The target is an ATP-binding protein from Prevotellaceae. The site is an exposed beta strand with its neighbouring loops and a nearby helix, and the binder is a 66-residue minibinder. All structures and binding effects here are computed predictions, and none has been measured.

Target sequence: MNTEQQKIEYKSLQKIRTGEKGFKELSTTCVALANAQGGQIMIGVEDKTKKPAPNQVISQEEANCAVTRLRGLCFNVGLAVGDVCADETGSQYFAITVFPSLHSYATTSDGKMYIRVADK

Starting binder: ETDLVIDADRILRVPPGSTTRLEAEYVDANGELRTARVEIRNRGRRLIIVVELEDGTRLTFRFRRQ

Predicted structure:
């Protein structure tokens, strides 16, 4: 069983709560992952701590709506919304799964192809 | 994370059997703005995108046409 580790990206909950700018950033990430090997985007998990912000509350309806909006901002990208989870303190987060799109290249809805050339 | 951006129109304008070259910018691991050389190869049933970074790294992305 020799599989490469899936890419996991961490984005603040504010990315789905600040309107067009946040969703634009998420859409470019979705496209970049789809054009590579896919991956997950952890919404509401801080990159430095790998933990949700304290007292963070997310409804499943908000998570579902966010992914629906992202589907409209991406061409040739498969996305799945994960169930909202809570850590040991009750702070909530969810994952977006981005499937690889090797059958056709992915773009944002404004026609831009994003290609991941370096990971950090 | 560093992403290169290509306008899809540049891809759509490459005829079957042809290759087009362009430059695209990216931000490297040190935060510096760099230029990548991009080669778009239309092989009819396949699209190949080759990216050469300033440090000599070559990345190849292969897609099937619809």
């Amino acid at each position: 069983m020799n599989t490469e580790q899936q890419k996991i990206e961490y984005k603040s909950l504010q990315k789905i709560r600040t309107g067009e700018k946040g969703f634009k950033e998420l859409s470019t990430t979705c496209v970049a992952l789809a054009n590579a090997q896919g991956g997950q985007i952890m919404i509401g998990v801080e990159d430095k701590t790998k933990k949700p912000a304290p007292n963070q509350v997310i409804s499943q309806e908000e998570a579902n709506c966010a992914v629906t909006r992202l589907r409209g901002l991406c061409f040739n990208v498969g996305l799945a919304v994960g169930d909202v989870c809570a850590d040991e303190t009750g702070s909530q987060y969810f994952a977006i799964t981005v499937f690889p799109s090797l059958h056709s290249y992915a773009t944002t809805s404004d026609g831009k192809m994003y290609i991941r050339v370096a990971d950090k | 994370e560093t992403d290169l951006v290509i306008d899809a129109d540049r891809i759509l304008r490459v005829p079957p059997g042809s290759t087009t070259r362009l430059e695209a910018e990216y931000v490297d691991a040190n935060g510096e703005l760099r230029t990548a050389r991009v080669e778009i190869r239309n092989r009819g049933r396949r699209l190949i995108i080759v990216v050469e970074l300033e440090d000599g790294t070559r990345l190849t992305f292969r897609f099937r046409r619809q």

The binder's first strand pairs, backbone to backbone, with target Met113, Ile115 and Val117. Its helix and its fourth and fifth strands cover those side chains and target Tyr105. Each variant makes several swaps in the parent, meaning the best binder so far, so no swap is tested alone.

## Variant 1: D3M, A8R, I11R, Y26L

Modelling suggests that D3M, A8R, I11R and Y26L together greatly loosen binding, and no reliable pose emerges. In the parent, Asp3 forms a salt bridge with target Arg116, while Ile11 rests against target Tyr105 and Met113. Removing that charge pair and putting arginine on a greasy patch are both plausible costs.

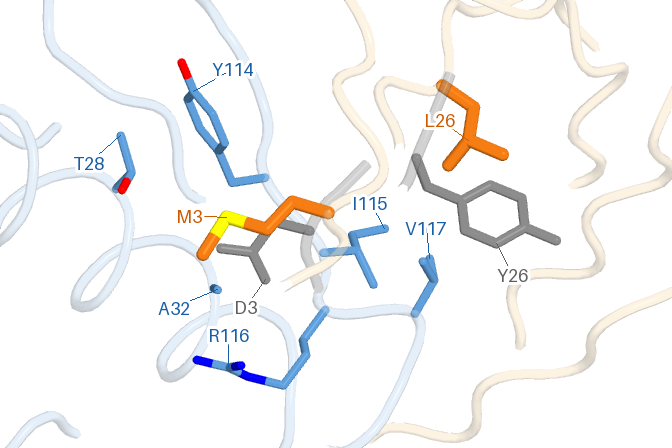
D3M and Y26L near target Arg116 and Val117, with old side chains gray, new ones orange and target residues blue. Only one of the repeated predictions is pictured each time, with dashes for its possible hydrogen bonds; the discussion ignores those that don't recur across predictions.

## Variant 2: L4M, L12I, R62T, F63Y

The predicted change in binding for L4M, L12I, R62T and F63Y is essentially none, so the parent stays. Binder Tyr63 keeps the old ring's contacts with target Asn35, Tyr105 and Met113 and adds a hydrogen bond to the Asn35 backbone. Binder Met4 reaches target Val117, but packing lost at binder Thr2 and Asp3 may offset these gains.

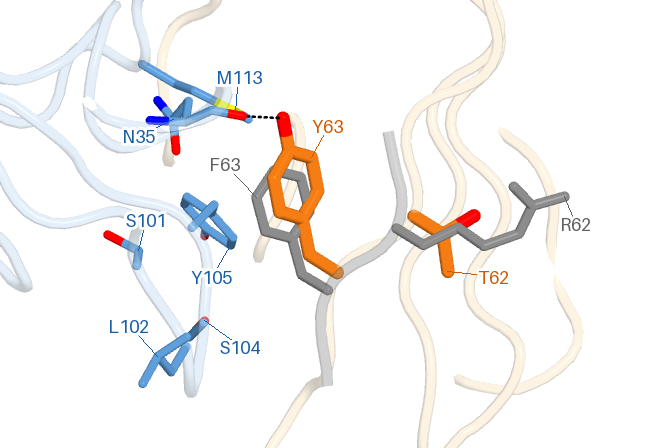
F63Y and R62T near target Asn35, Leu102, Tyr105 and Met113.

## Variant 3: D3G, I11R, R64Y

With D3G, I11R and R64Y, the binder is expected to bind much less tightly, and its placement is uncertain. It shares I11R and the loss of binder Asp3 with variant 1, so those suspects remain entangled. Glycine's flexibility could also unsettle the pairing strand.

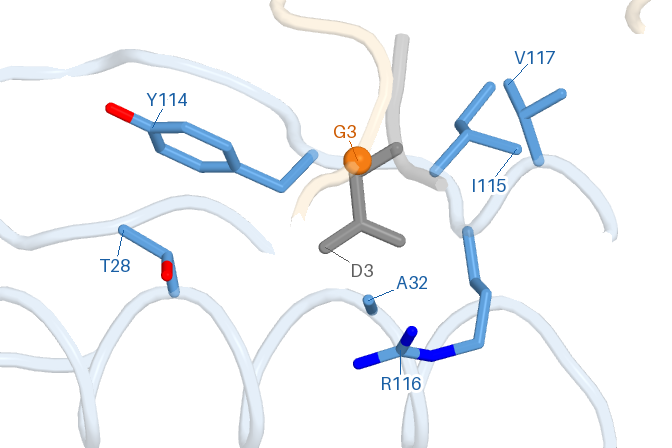
D3G near target Tyr114 and Arg116.

## Variant 4: V5P, I6E, A29G, L59A

For V5P, I6E, A29G and L59A, we'd expect binding far weaker than the parent's. There is no trustworthy pose, but the parent's Val5 lies against target Lys112 and Tyr114, and its Ile6 pairs with target Met113. Proline probably distorts this strand, glutamate brings charge near a nonpolar surface, and alanine offers target Val117 less cover than binder Leu59 does.

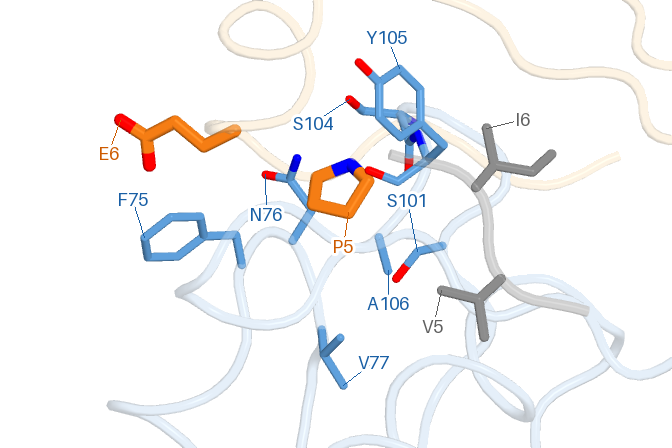
V5P and I6E laid onto the parent's pose, with target Phe75, Ser104 and Tyr105 drawn.

## Variant 5: D3W, L4V, I49L

The modelled complex suggests that D3W, L4V and I49L loosen binding. Binder Trp3 spreads over target Thr29, Ala32, Tyr114 and Arg116, and binder Val4 reaches target Val117. However, the salt bridges to target Arg116 and Lys7 both disappear, and the extra packing apparently fails to make up for them.

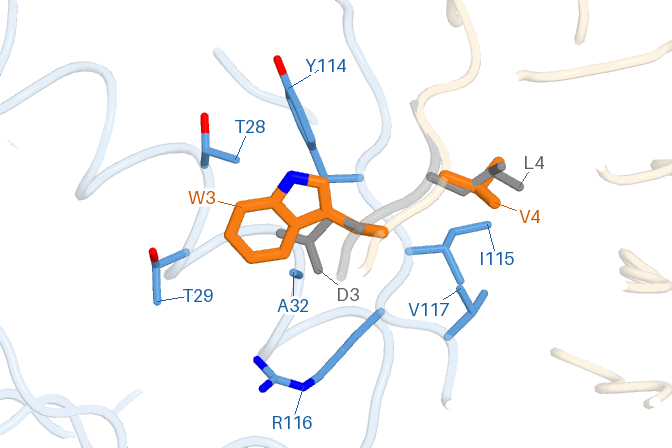
D3W and L4V near target Ala32, Tyr114, Arg116 and Val117.

## Variant 6: E1Q, L47Q, F63Y, R65L

The computed effect of E1Q, L47Q, F63Y and R65L is a decrease in binding. Binder position 1 trades its salt bridge with target Lys7 for hydrogen bonds to target Arg116 and Asp119. Binder Gln47 only grazes target Tyr105, which the leucine covers in the parent. Since F63Y also appears in the neutral variant 2, the lost cover or charge pair seems the likelier cause.

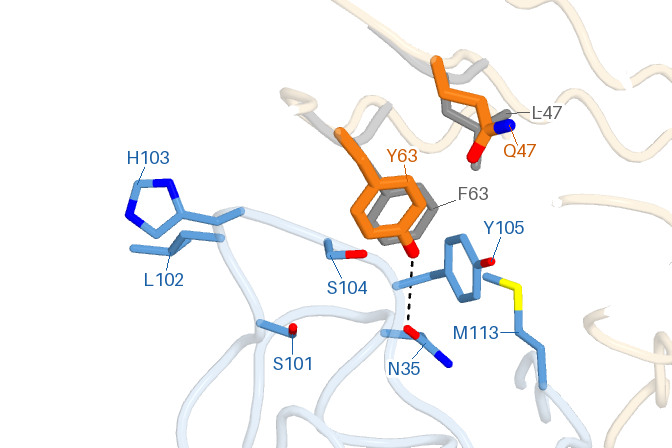
F63Y and L47Q around target Asn35, Tyr105 and Met113.

## Variant 7: D3I, A8S, L59W, F61Q

With D3I, A8S, L59W and F61Q, binding is expected to be less tight. Binder Ile3 still touches target Arg116 but cannot pair with its charge. Binder position 61 leaves target Ile115 to hydrogen-bond with the backbone of target Asn35. Binder Trp59 reaches Ile115 instead and binder Glu1 takes up a bridge to Arg116, but these replacements appear insufficient.

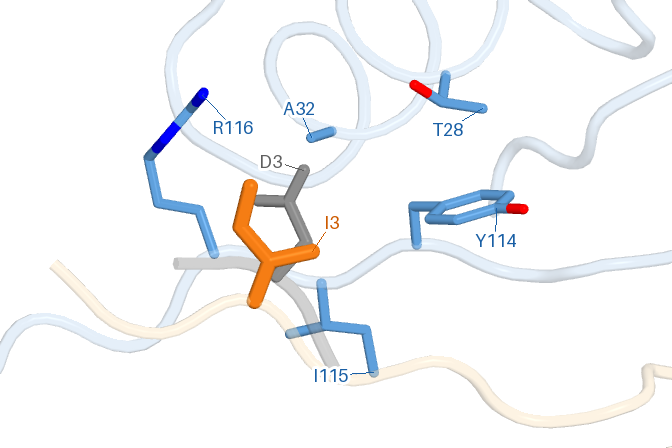
D3I near target Tyr114 and Arg116.

## Variant 8: L4Q, I6F, F61W

For L4Q, I6F and F61W, we'd expect much weaker binding, and the complex cannot be placed reliably. The parent's Leu4 and Ile6 pair with target Ile115 and Met113, and its Phe61 also meets Ile115. Two bulkier side chains and a polar one may fit poorly into this shared hydrophobic space.

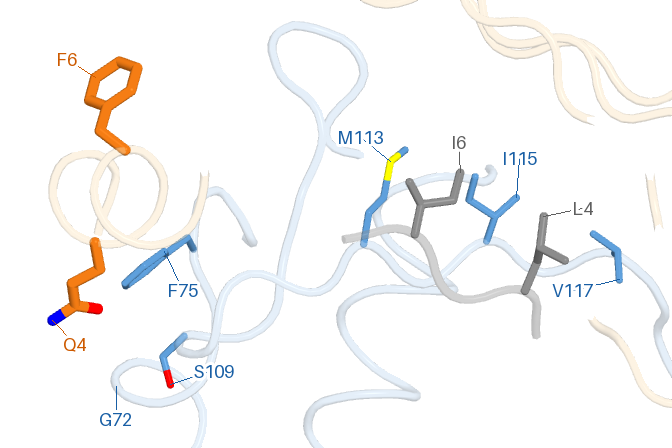
L4Q and I6F laid onto the parent's pose, with target Met113, Ile115 and Val117.

## Variant 9: T2V, L4V, T57I

The modelled complex suggests that T2V, L4V and T57I tighten binding, making this the new parent. Both valines keep backbone pairing with the target strand and touch target Val117. Valine favours beta strands, so it may steady the binder's edge while suiting that nonpolar neighbour. Binder Ile57 has no consistent target contact here, leaving its role unexplained.

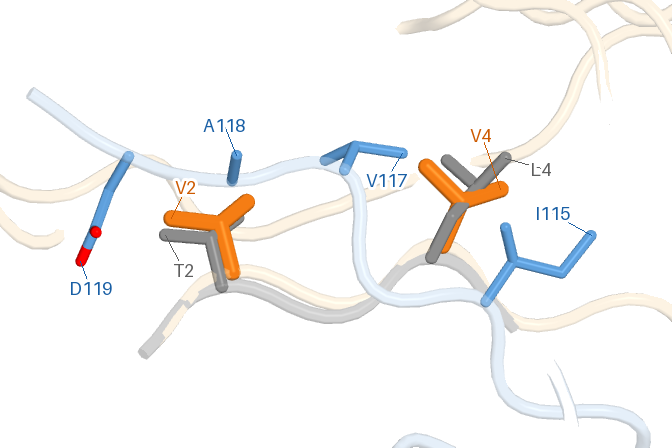
T2V and L4V beside target Ile115, Val117 and Ala118.

## Variant 10: A29D, F63L, R64N

The predicted result of A29D, F63L and R64N is a large decrease in binding. Binder Leu63 still meets target Tyr105 and Met113 but loses the ring's contact with target Asn35. Binder Asn64 gains hydrogen bonds to the backbone of target Leu102 and Tyr105, while binder Asp29 stays off the interface. The missing ring may matter, though the contacts don't explain so large a drop.

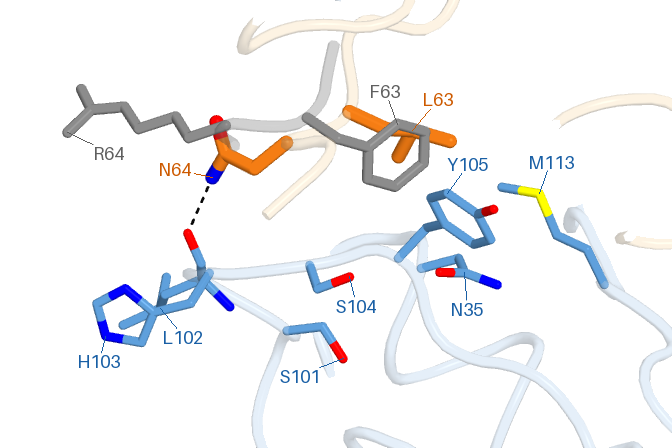
F63L and R64N near target Asn35, Leu102, His103 and Tyr105.

## Variant 11: V2Y, V4F, D7W, I11D

With V2Y, V4F, D7W and I11D, the binder is expected to bind far less tightly, and it finds no dependable pose. Rings replace the compact valines at target Val117, tryptophan cannot keep the salt bridge to target Lys112, and an acid replaces the isoleucine on target Tyr105 and Met113. Crowding and buried charge could both contribute.

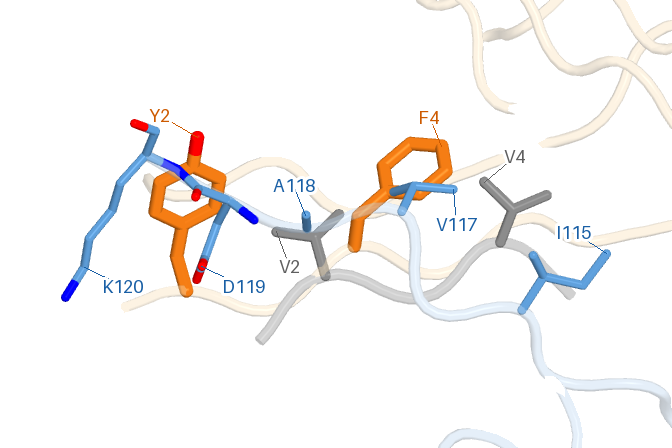
V2Y and V4F laid onto the parent's pose, near target Ile115, Val117 and Asp119.

## Variant 12: D3E, D7E, L12V

For D3E, D7E and L12V, we'd expect binding far weaker than the parent's, with the pose unresolved. Binder Asp3 and Asp7 bridge to target Arg116 and Lys112 in the parent, whereas binder Leu12 only brushes target Tyr105. Both charges survive, so side-chain length may matter, or valine may weaken the helix. The contacts can't settle which.

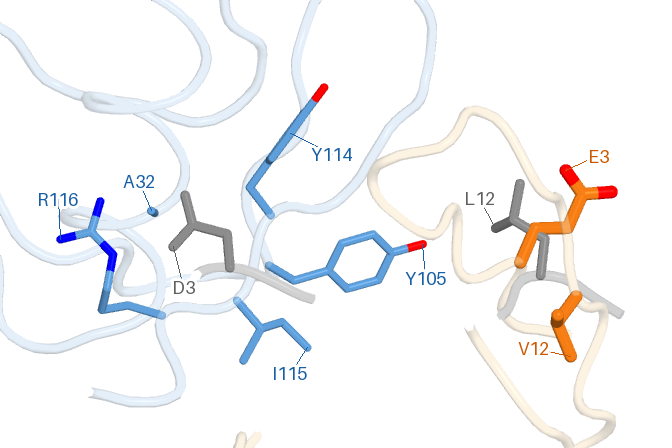
D3E and L12V laid onto the parent's pose, with target Tyr105, Tyr114 and Arg116.

## Variant 13: I6Y, I11Y, R65Y

Modelling suggests that I6Y, I11Y and R65Y loosen binding sharply, leaving no convincing pose. The parent's Ile6 sits against target Ile115, and its Ile11 against target Tyr105 and Met113, while its Arg65 is peripheral. Tyrosine may be too bulky or polar for the two isoleucine sites.

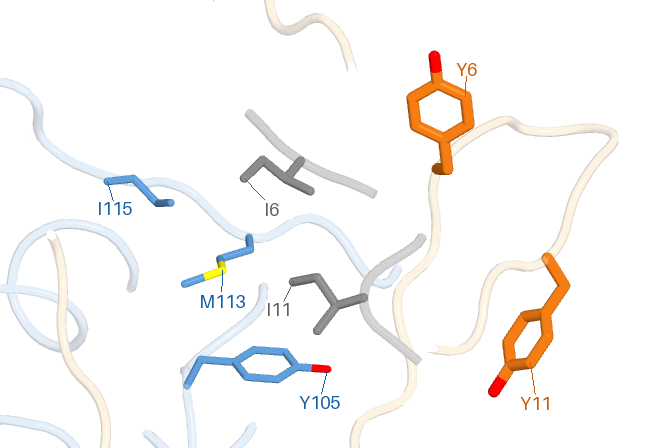
I6Y and I11Y laid onto the parent's pose, near target Tyr105, Met113 and Ile115.

## Variant 14: V5A, L12R, D55N, L59Q

The predicted change for V5A, L12R, D55N and L59Q is an increase in binding, and all four swaps carry forward. Binder Asn55 makes a new hydrogen bond to the backbone of target Asp119, whose charge may have repelled the old aspartate. Binder Gln59 keeps leucine's contact with target Val117 and adds a hydrogen bond to the backbone of target Ala118.

The two amides seem the likeliest contributors, since binder Ala5 keeps target Tyr114 but loses target Lys112, and binder Arg12 remains marginal.

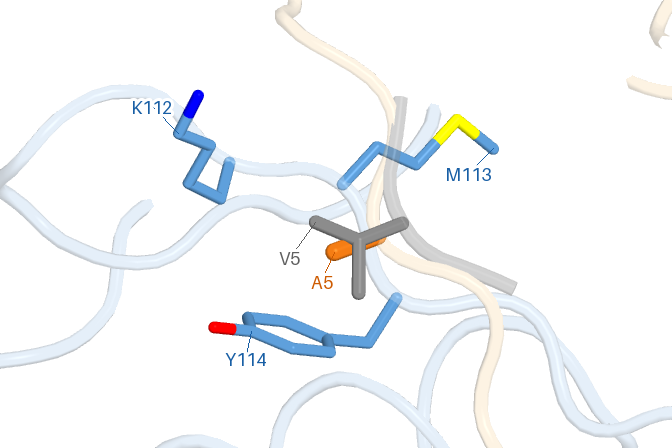
V5A beside target Lys112, Met113 and Tyr114.

## Variant 15: E1H, I11V, E32N

With E1H, I11V and E32N, the binder is expected to bind about as tightly, so the parent stays. Binder His1 gives up salt bridges to target Lys7 and Arg116, but it hydrogen-bonds to Arg116 and removes a negative charge near target Glu9, perhaps an even trade. Binder Val11 loses target Met113 yet holds target Tyr105, suggesting that a smaller aliphatic residue is tolerated.

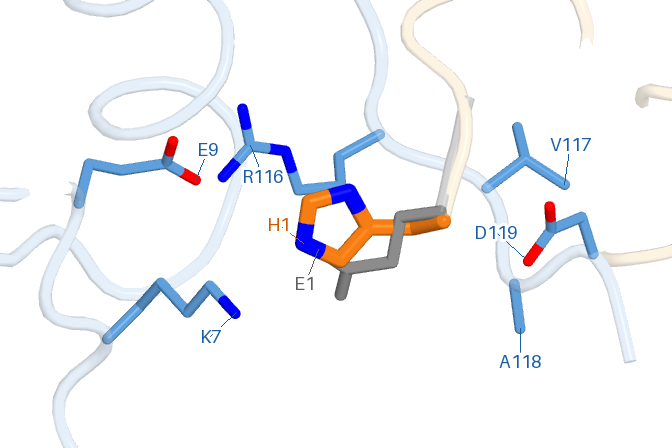
E1H near target Lys7, Glu9 and Arg116.

## Variant 16: E1Y, L47V, F61G, R64D

For E1Y, L47V, F61G and R64D, we'd expect weaker binding than the parent's. Binder Tyr1 exchanges the salt bridges for a hydrogen bond to target Glu9. Binder Val47 falls short of target Tyr105, and binder Gly61 has nothing to lay against target Ile115 and Val117. Thinner hydrophobic cover is a reasonable explanation.

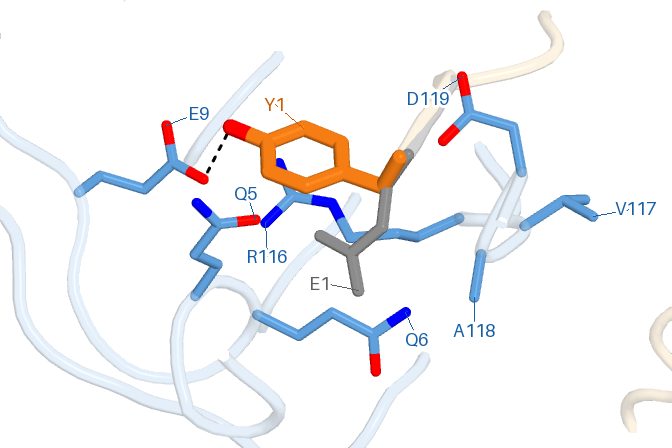
E1Y near target Glu9, Arg116 and Asp119.

## Variant 17: V4L, N55D, Q59L

The modelled complex suggests that V4L, N55D and Q59L, all returns to starting residues, loosen binding. Binder Leu4 still pairs with target Ile115, but the hydrogen bonds from binder positions 55 and 59 to target Asp119 and Ala118 vanish. This supports a role for the amides, although V4L could share responsibility.

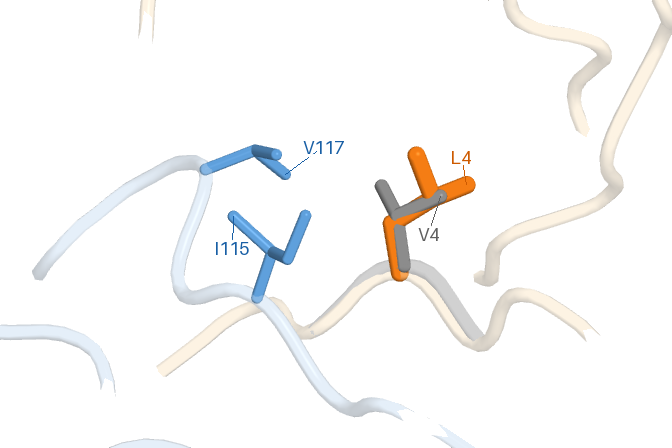
V4L beside target Ile115 and Val117.

## Variant 18: V4W, L53H, R64W, Q66S

The computed effect of V4W, L53H, R64W and Q66S is a steep decrease in binding. Binder Trp4 covers target Ile115 and Val117, while binder Ile6 and Ile49 lose their hold on Ile115, so the big ring may be displacing its neighbours. Binder His53 also loses leucine's contact with target Asp119.

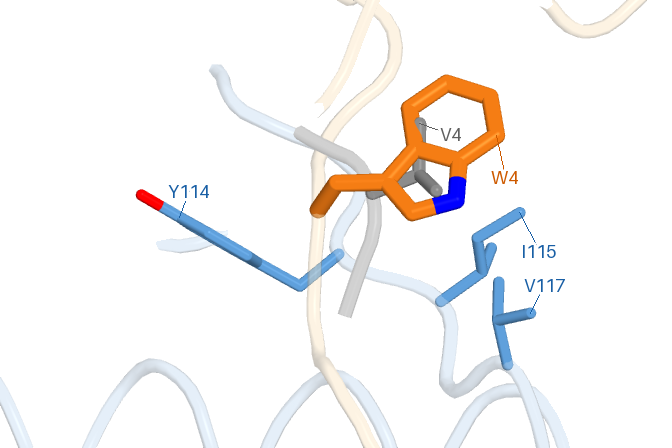
V4W near target Tyr114, Ile115 and Val117.

## Variant 19: E1H, D7P, E32N, Q66N

With E1H, D7P, E32N and Q66N, binding is expected to be about as tight, and the parent is kept. Binder His1 behaves as in variant 15, and the other swapped positions have little or no target contact before or after. Proline may be tolerated here because it falls at the end of the strand.

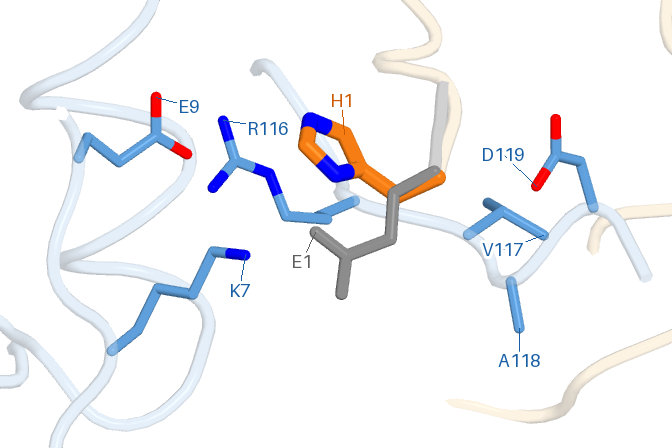
E1H with target Lys7, Glu9, Arg116 and Asp119.

## Putting it together

Variant 14 has the best predicted binding, carrying T2V, L4V, V5A, L12R, D55N, T57I and L59Q relative to the start.

Final binder: EVDVAIDADRIRRVPPGSTTRLEAEYVDANGELRTARVEIRNRGRRLIIVVELENGIRQTFRFRRQ

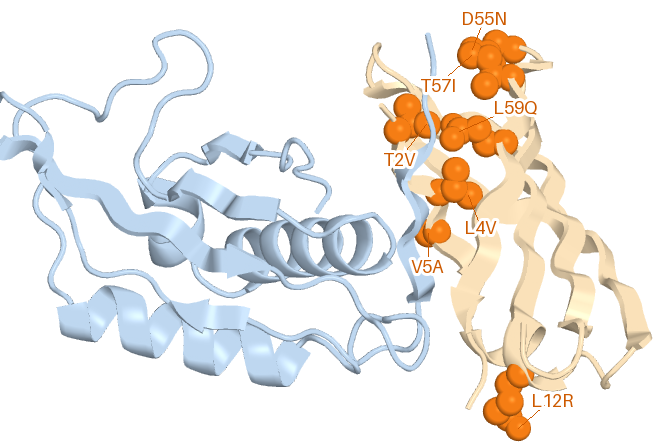
The whole final complex, target pale blue and binder pale orange, with side chains that differ from the start as orange spheres.

The predictions favor a binder strand whose positions 2, 4 and 6 pair with target Val117, Ile115 and Met113, using compact beta-branched residues. They also favor aspartate at binder position 3, facing target Arg116. Every variant replacing it fares worse, even with glutamate.

Around the strand, they favor aliphatic side chains at binder positions 11, 47, 49 and 53, and phenylalanine at 61 and 63 (where tyrosine may also serve), covering target Tyr105 and the strand's nonpolar face. Amides at binder positions 55 and 59 suit the backbone of target Asp119 and Ala118, while binder position 1 appears to accept glutamate or histidine.

With the caveat that the swaps come in groups, the predictions argue against bulky rings at binder positions 4, 6 and 11, charge at 6 or 11, proline or glycine in the middle of the pairing strand, and smaller or polar residues at 47 and 61.